# Mutating a nanobody against a Bacteroidota SRPBCC domain-containing protein

The starting design was a 121-residue nanobody (VHH) modelled against an SRPBCC domain-containing protein from Bacteroidota. All structures and binding effects described here were computed, not measured.

Target sequence: MKEQYELEFVLPVSPKLLYQLISTEEGLSKWFADRVNIQKDNLTFVWSKENFEAKILAQKECKFFKYAWLEDIESNNNYFVEFSISSNQNDNSTILKITDFTDPHERNENIMLWNSNIDQLKRAMGING

Starting nanobody: EVQLVESGGGLVQAGGSLRLSCAASGRTDGIYDMGWFRQAPGKERTFVARISFLLDTTYYADSVKGRFTISRDNAKNTVYLQMNSLKPEDTAIYYCAAKVDFGGGKTETYWGQGTQVTVSS

Predicted complex (target, then binder):
């Protein structure tokens, strides 16, 4: 049984740029997957020449992008991945919140894997991770 | 796909030792964790030990701490479970598991077919 967890990252980019990087074929292909294909709510990620199918559950421009793995949906599991964007109005920093699910015994590994993905995101933005 | 082959199971008297091996082959370049689970007849599969290649750390179930040691071959995707001071309660099918990171937070777990360990009193 997987448990929900959240990570937050402060990024020196606009919400509009961040949203483009987390919600589009071109954006996600720069940091997250080798290739991404989106057809309506069908989302295909390619890693190491293998296809992984997901369903977009909801999205809102500059606010969030939420999807679920097709395998989880077919197994009647309510697991998902959500990228959420918020801003600190006082200093104009952008906060990326990631919501995901993990086996509790593997939480630290999954956090490190997300840190590695965010380092790739930072490199795609031209900032050091 | 990752294929896992366990070996080293068998029949042993209480107090004895066994060493299990698990060799991974196929698409092994994303393996970040390998470990052992066990299943006694009529019971659920339970965690025994694992080694995180990502964190370079070993973890053990309380019931085996101090008796079992997990290790890896530095050059291979092979792990070993040294089981000492075996008890009849350790009788189970022992399954190797490997976790693979494909990228982007997508991971999968692969299982071996299992190897029987029987500890007689």
């Amino acid at each position: 049984m997987k448990e929900q967890y959240e990570l937050e990252f402060v990024l020196p980019v606009s919400p509009k740029l961040l949203y483009q990087l987390i919600s589009t074929e071109e954006g996600l292909s720069k940091w997250f997957a080798d290739r991404v294909n989106i057809q309506k709510d069908n989302l295909t990620f390619v890693w190491s020449k293998e296809n992984f199918e997901a369903k977009i559950l909801a999205q809102k421009e500059c606010k969030f992008f939420k999807y679920a793995w097709l395998e989880d949906i077919e197994s009647n599991n309510n697991y998902f991945v959500e990228f959420s964007i918020s801003s600190n109005q006082n200093d104009n920093s952008t906060i990326l919140k990631i919501t995901d699910f993990t086996d509790p015994h593997e939480r630290n590994e999954n956090i490190m894997l997300w840190n590695s993905n965010i380092d790739q995101l930072k490199r795609a933005m031209g900032i050091n991770g | 796909e990752v294929q896992l082959v366990e070996s080293g199971g068998g029949l042993v008297q209480a107090g004895g030792s066994l060493r299990l091996s698990c060799a991974a082959s196929g698409r092994t370049d994303g393996i970040y964790d390998m470990g052992w689970f066990r299943q006694a007849p009529g019971k659920e599969r339970t965690f025994v030990a694992r080694i995180s290649f990502l964190l370079d750390t070993t973890y053990y179930a309380d019931s085996v701490k101090g008796r079992f040691t997990i290790s890896r071959d530095n050059a291979k995707n092979t792990v070993y479970l040294q089981m000492n001071s075996l008890k009849p309660e350790d009788t189970a099918i022992y399954y190797c598991a490997a976790k693979v990171d494909f990228g982007g937070g997508k991971t999968e777990t692969y299982w071996g077919q299992g190897t029987q360990v029987t500890v007689s009193s």

Numbering runs sequentially along each chain, without an antibody scheme. Target residues are always marked as such; all others are the nanobody's.

Tyr32 of CDR1, with Arg50, Ser52, Leu54 and Leu55 of CDR2, gathered around target Glu109 and its helix. In CDR3, Phe102 rested on target Trp47 and Phe52. Arg27, Arg50, Lys99 and Lys106 formed salt bridges with target Glu50, Glu109, Glu106 and Glu71, respectively, while Asp33 lay near target Glu109 and Glu108 near target Glu71. Each round was compared with the reference, the best design so far, initially this one.

## Round 1

Lysine in place of Arg50, glutamate in place of Gly103 and isoleucine in place of Thr107 gave a large predicted loss. No reliable binding mode emerged. Arg50 had bonded to both target Glu109 and the target His105 backbone, which lysine may struggle to do, but no mutation was isolated.

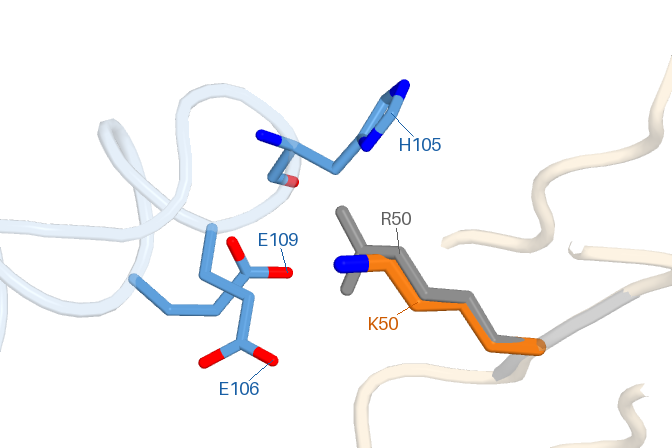
Lysine at 50 near target His105, Glu106 and Glu109, overlaid on the earlier pose, with old side chains gray, new ones orange and target residues blue. The close-ups each come from a single predicted structure, whose polar contacts are dashed; the text follows the consensus of the predictions, so the two can differ.

## Round 2

Lysine in place of Arg27, aspartate in place of Ser52 and arginine in place of Gly104 were strongly disfavored by the calculation. The complex could not be modelled with confidence. One possible cause was replacing Ser52's hydrogen bond to target Glu109 with a repelling charge.

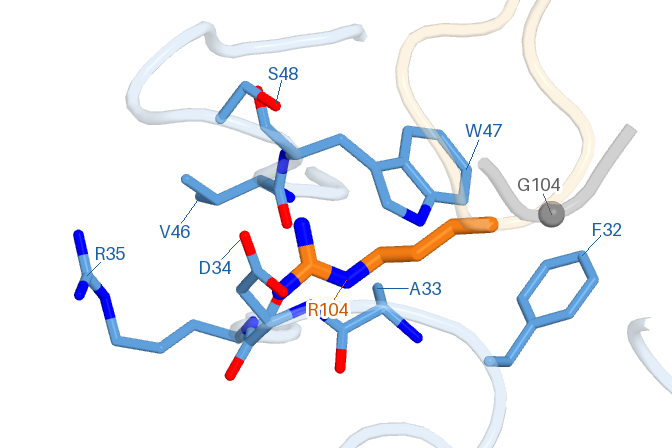
Arginine at 104 near target Phe32, Ala33 and Trp47, overlaid on the earlier pose.

## Round 3

Phenylalanine in place of Ser52, tyrosine in place of Gly103 and tryptophan in place of Thr107 made a much poorer predicted binder. Its placement was uncertain. Three small residues had become aromatic, suggesting crowding, and phenylalanine could not keep the hydrogen bond to target Glu109.

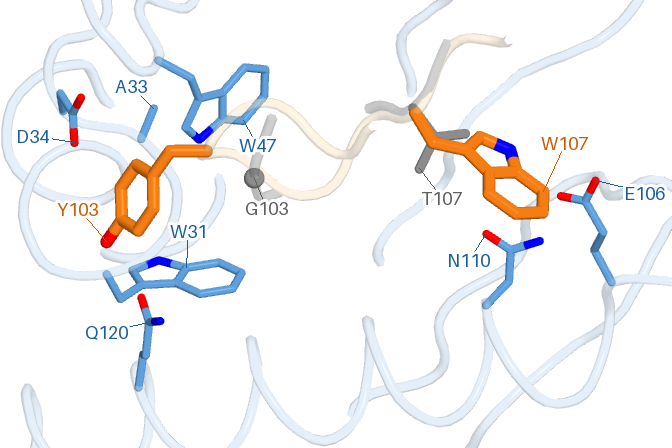
Tryptophan at 107 and tyrosine at 103 near target Trp47, Glu106 and Asn110, overlaid on the earlier pose.

## Round 4

Serine in place of Gly103 was expected to reduce affinity. Glycine had only grazed target Trp47; serine lay against it and hydrogen-bonded to target Asn117 and the target Phe32 backbone. However, Tyr32 lost its hydrogen bond to target Glu106, which Asp33 now approached, so the local gains may have come with an unfavorable shift.

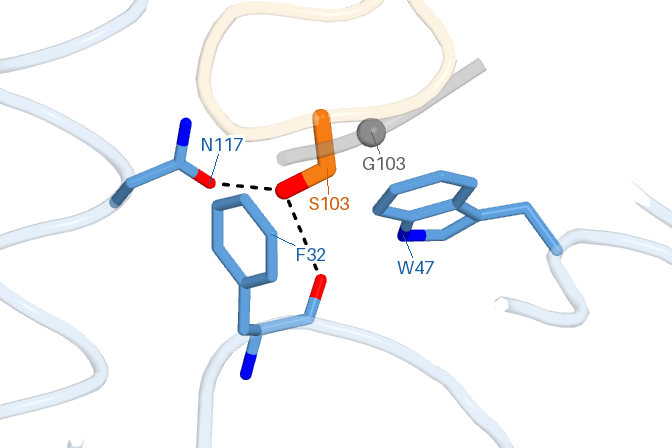
Serine at 103 with target Phe32, Trp47 and Asn117.

## Round 5

Tyrosine in place of Gly105 produced a large predicted loss. Glycine had lightly touched target Asn117, and the variant found no dependable pose. The loop may need glycine's small size or backbone freedom here.

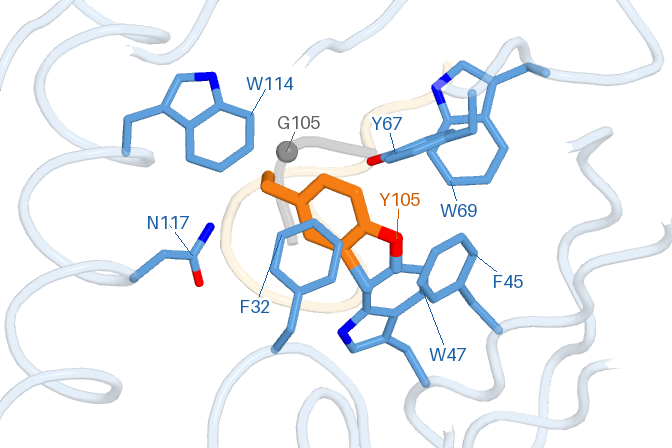
Tyrosine at 105 among target Phe32, Trp47, Trp114 and Asn117.

## Round 6

The calculation disfavored leucine in place of Thr107. Threonine had brushed target Asn110, and leucine made similarly faint contact with target Asn110 and Leu113. A hydroxyl may suit this polar neighbor better, though the contacts did not establish that.

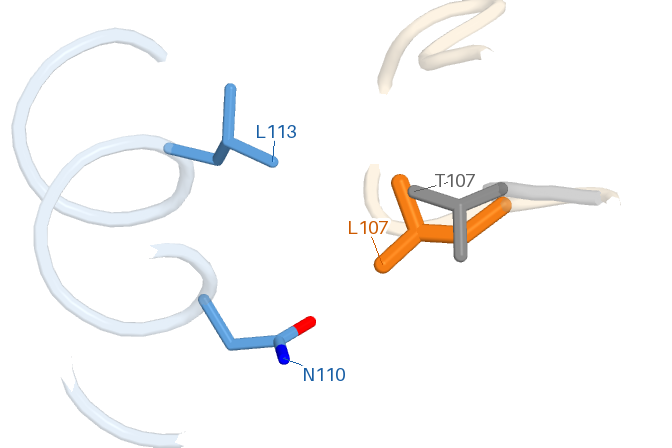
Leucine at 107 with target Asn110 and Leu113.

## Round 7

With tyrosine in place of Leu54, the design was a far poorer predicted binder. Leucine had fitted against target Glu109 and Leu113, whereas the variant could not be placed reliably. The ring was perhaps too large for this helix face.

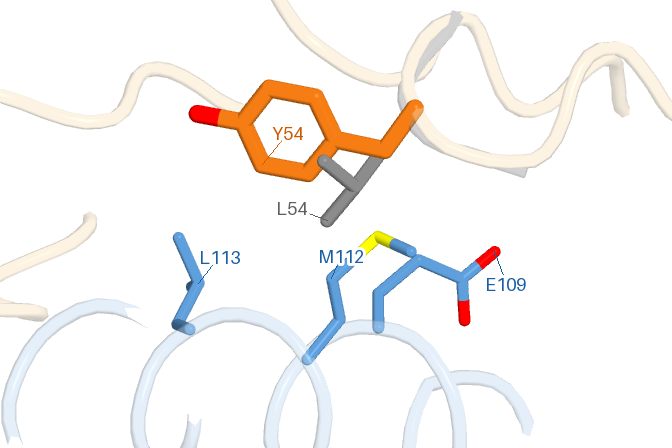
Tyrosine at 54 beside target Glu109, Met112 and Leu113.

## Round 8

Leucine in place of Phe102 brought a predicted loss. It retained contact with target Trp47 and Phe52 and added a backbone hydrogen bond to the former, so the contacts left the result unexplained.

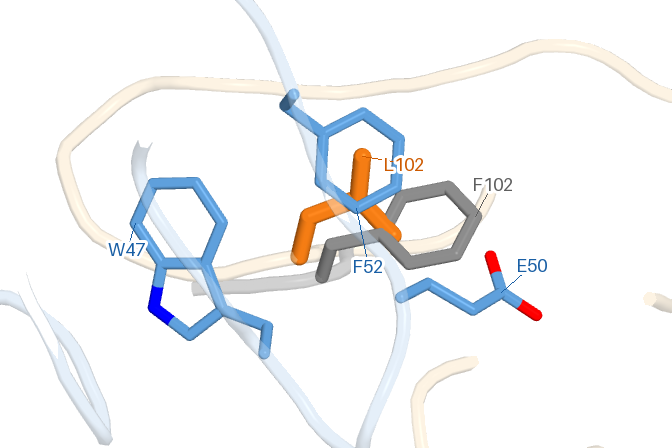
Leucine at 102 with target Trp47, Glu50 and Phe52.

## Round 9

Proline in place of Gly104 was expected to reduce affinity sharply. Glycine had sat loosely among target Phe32, Trp47, Tyr67, Trp114 and Asn117, and no trustworthy pose remained. Proline restricts the backbone, which this version of the loop may not have accommodated.

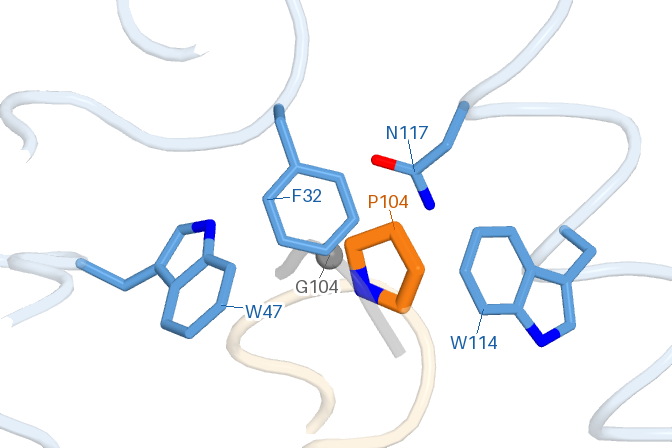
Proline at 104 near target Phe32, Trp47, Trp114 and Asn117.

## Round 10

Lysine in place of Gly104 was heavily disfavored by the calculation. The binding mode was again unresolved. A long, charged side chain probably suited this largely aromatic pocket poorly.

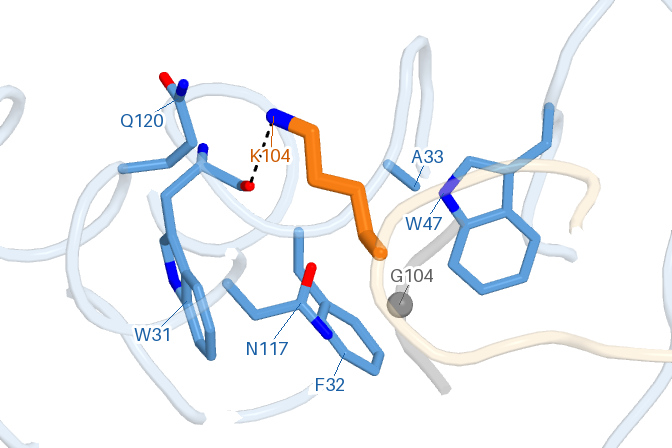
Lysine at 104 near target Phe32, Trp47 and Asn117.

## Round 11

Tyrosine in place of Asp101, serine in place of Gly103 and threonine in place of Gly104 yielded a poorer predicted binder. Tyr101 kept contact with target Leu113, Ser103 met target Trp47, and Thr104 met target Leu113 and Trp114. Both Tyr101 and Thr104 hydrogen-bonded to target Asn117. As in round 4, though, Tyr32 lost its bond to target Glu106, possibly offsetting these additions. The starting design remained the reference.

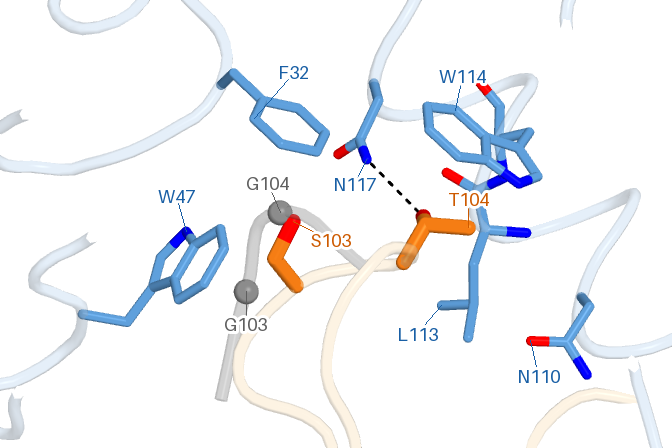
Threonine at 104 and serine at 103 with target Trp47, Leu113, Trp114 and Asn117, the old binder overlaid on the new pose.

## Round 12

Serine in place of Asp33 gave a predicted gain and was carried into the reference. Aspartate had sat close to target Glu109, while serine made no persistent contact. The benefit therefore probably came from removing charge repulsion.

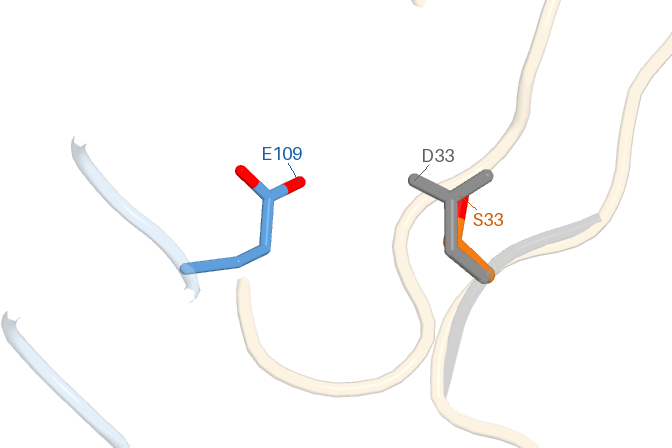
Serine at 33 near target Glu109.

## Round 13

Aspartate in place of Leu55, phenylalanine in place of Tyr59 and tryptophan in place of Phe102 left predicted affinity essentially unchanged and were not kept. Position 55 lost contact with target Asn108 and Glu109 but retained target Met112, and position 59 stayed peripheral. Trp102 added target Ser48 to its contacts with target Trp47, Glu50 and Phe52. Opposing effects may have cancelled.

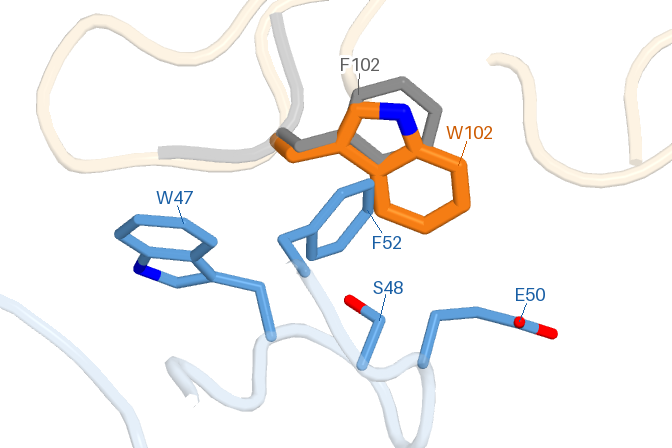
Tryptophan at 102 with target Trp47, Ser48, Glu50 and Phe52.

## Round 14

A large predicted loss followed leucine in place of Tyr32, phenylalanine in place of Ser52 and phenylalanine in place of Tyr59. No convincing complex formed. Tyr32 and Ser52 had hydrogen-bonded to target Glu106 and Glu109, and removing both hydroxyls plausibly contributed.

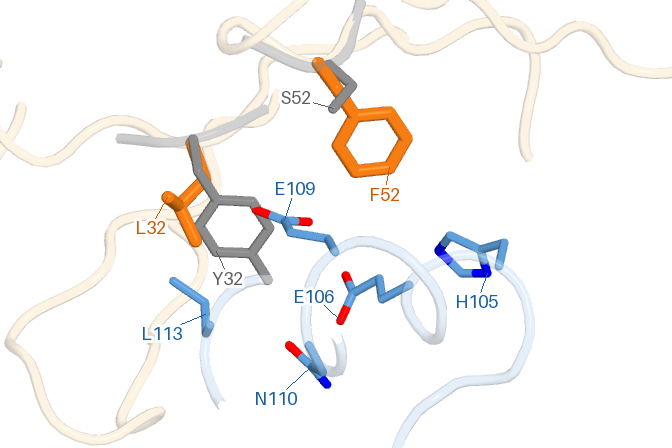
Leucine at 32 and phenylalanine at 52 near target Glu106, Glu109 and Leu113.

## Round 15

Alanine in place of Leu55, glycine in place of Lys99 and asparagine in place of Asp101 were favored by the calculation, and this variant became the reference. Ala55 only skimmed the target helix, and Gly99 gave up the salt bridge to target Glu106. Asn101 stayed against target Leu113, while framework Phe47 gained contact with target His105. Trimming may have let the nanobody settle differently, but individual contributions were not separable.

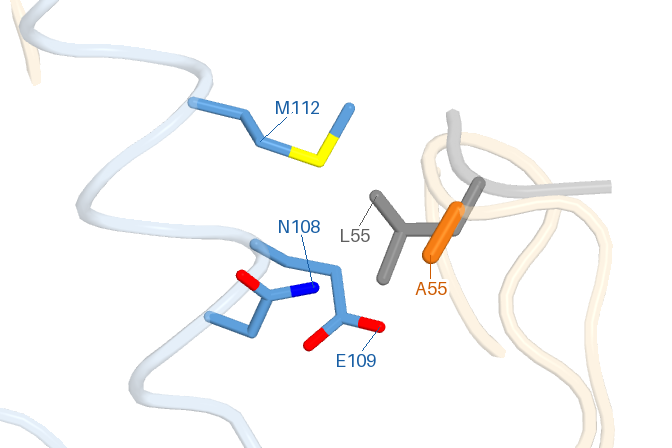
Alanine at 55 with target Asn108, Glu109 and Met112.

## Round 16

Methionine in place of Gly103 made a much poorer predicted binder. It lay against target Trp47 and formed a backbone hydrogen bond to it, so the contacts did not explain the loss. As with serine, the loop may have missed glycine's flexibility.

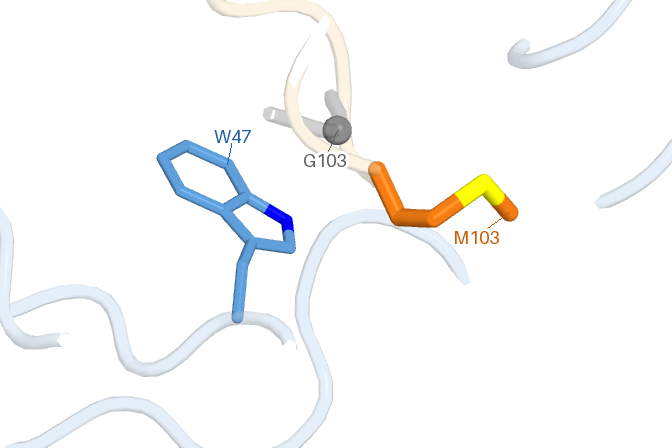
Methionine at 103 with target Trp47.

## Round 17

Valine in place of Thr57 had no appreciable predicted effect and was not retained. Neither side chain made lasting contact with the target.

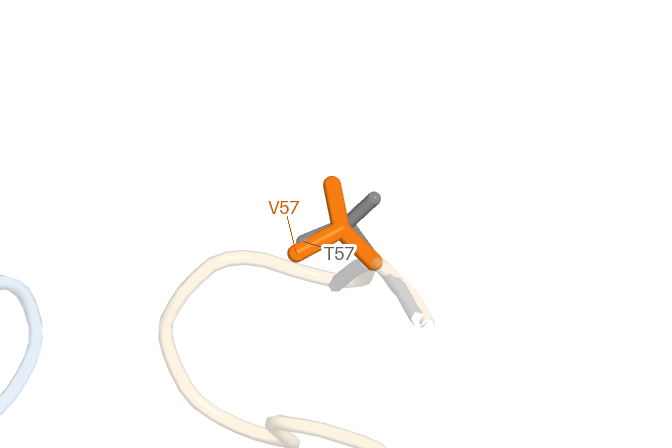
Valine at 57, with no target residue close enough to be drawn.

## Round 18

Valine in place of Thr57, isoleucine in place of Phe102 and proline in place of Gly104 were together expected to enhance affinity, and all were kept. Val57 remained outside the interface, and Ile102 loosened the contact with target Phe52. Pro104 nestled among target Phe32, Ala33, Phe45, Trp47 and Phe52, where glycine had made only glancing contacts. Tyr32 and Thr107 gained contacts with target Asn110, while Lys106 left target Trp47.

Proline's nonpolar ring suits aromatic surroundings, yet it was strongly disfavored in round 9. The smaller residue at 102, or the mutations kept since then, may have allowed it to fit.

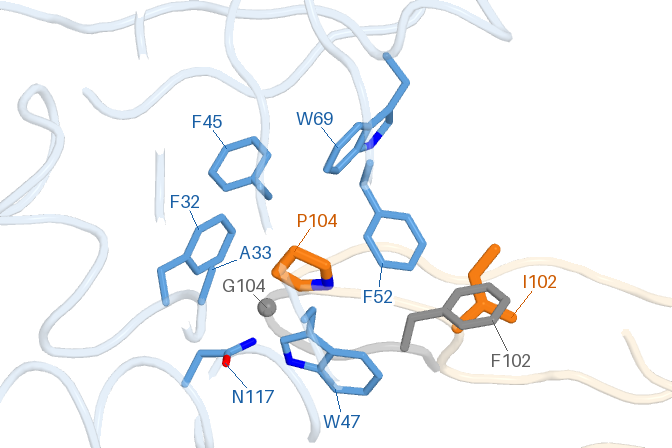
Proline at 104 and isoleucine at 102 with target Phe32, Ala33, Phe45, Trp47 and Phe52.

## The final design

The round 18 variant was the best overall, with a confidently modelled interface and a large predicted gain over the start. It carried Ser33, Ala55, Val57, Gly99, Asn101, Ile102 and Pro104.

Final nanobody: EVQLVESGGGLVQAGGSLRLSCAASGRTDGIYSMGWFRQAPGKERTFVARISFLADVTYYADSVKGRFTISRDNAKNTVYLQMNSLKPEDTAIYYCAAGVNIGPGKTETYWGQGTQVTVSS

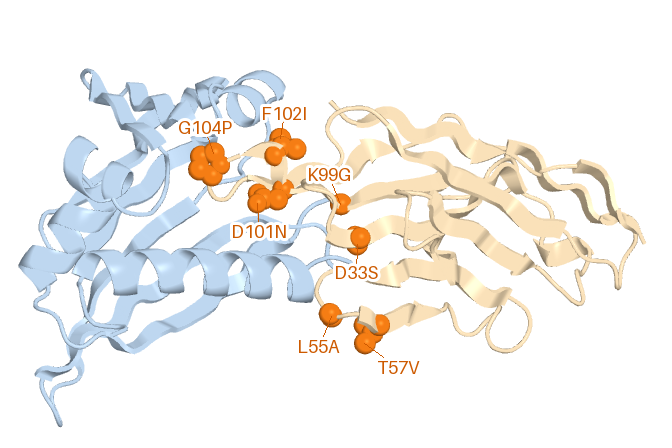
The final complex, with the target pale blue, the binder pale orange and side chains differing from the start as orange spheres.

## What this target wants from a binder

The predictions favored hydrogen-bond donors and positive charge facing the target's acidic residues. In the final model, Arg50 paired with target Glu106 and Glu109, Ser33 bonded to target Glu106, and Ser52 to target Glu109. Tyr32 and Thr107 bonded to target Asn110. Arg27 and Lys106 formed salt bridges with target Glu50 and Glu71, although Lys99's bridge was dispensable.

Nonpolar contact came from Leu54 on target Met112 and Leu113, framework Phe37 and Phe47 on target His105, and Pro104 in the target's aromatic pocket. That proline was favored only in the later loop, which included Ile102.

The calculations argued for keeping glycine at 103 and 105, and against aspartate at 33, tyrosine at 54, leucine at 107 and long, charged residues at 104. Every variant that replaced Ser52 was also disfavored, though each carried other mutations. Extra contacts alone did not reliably improve predicted binding.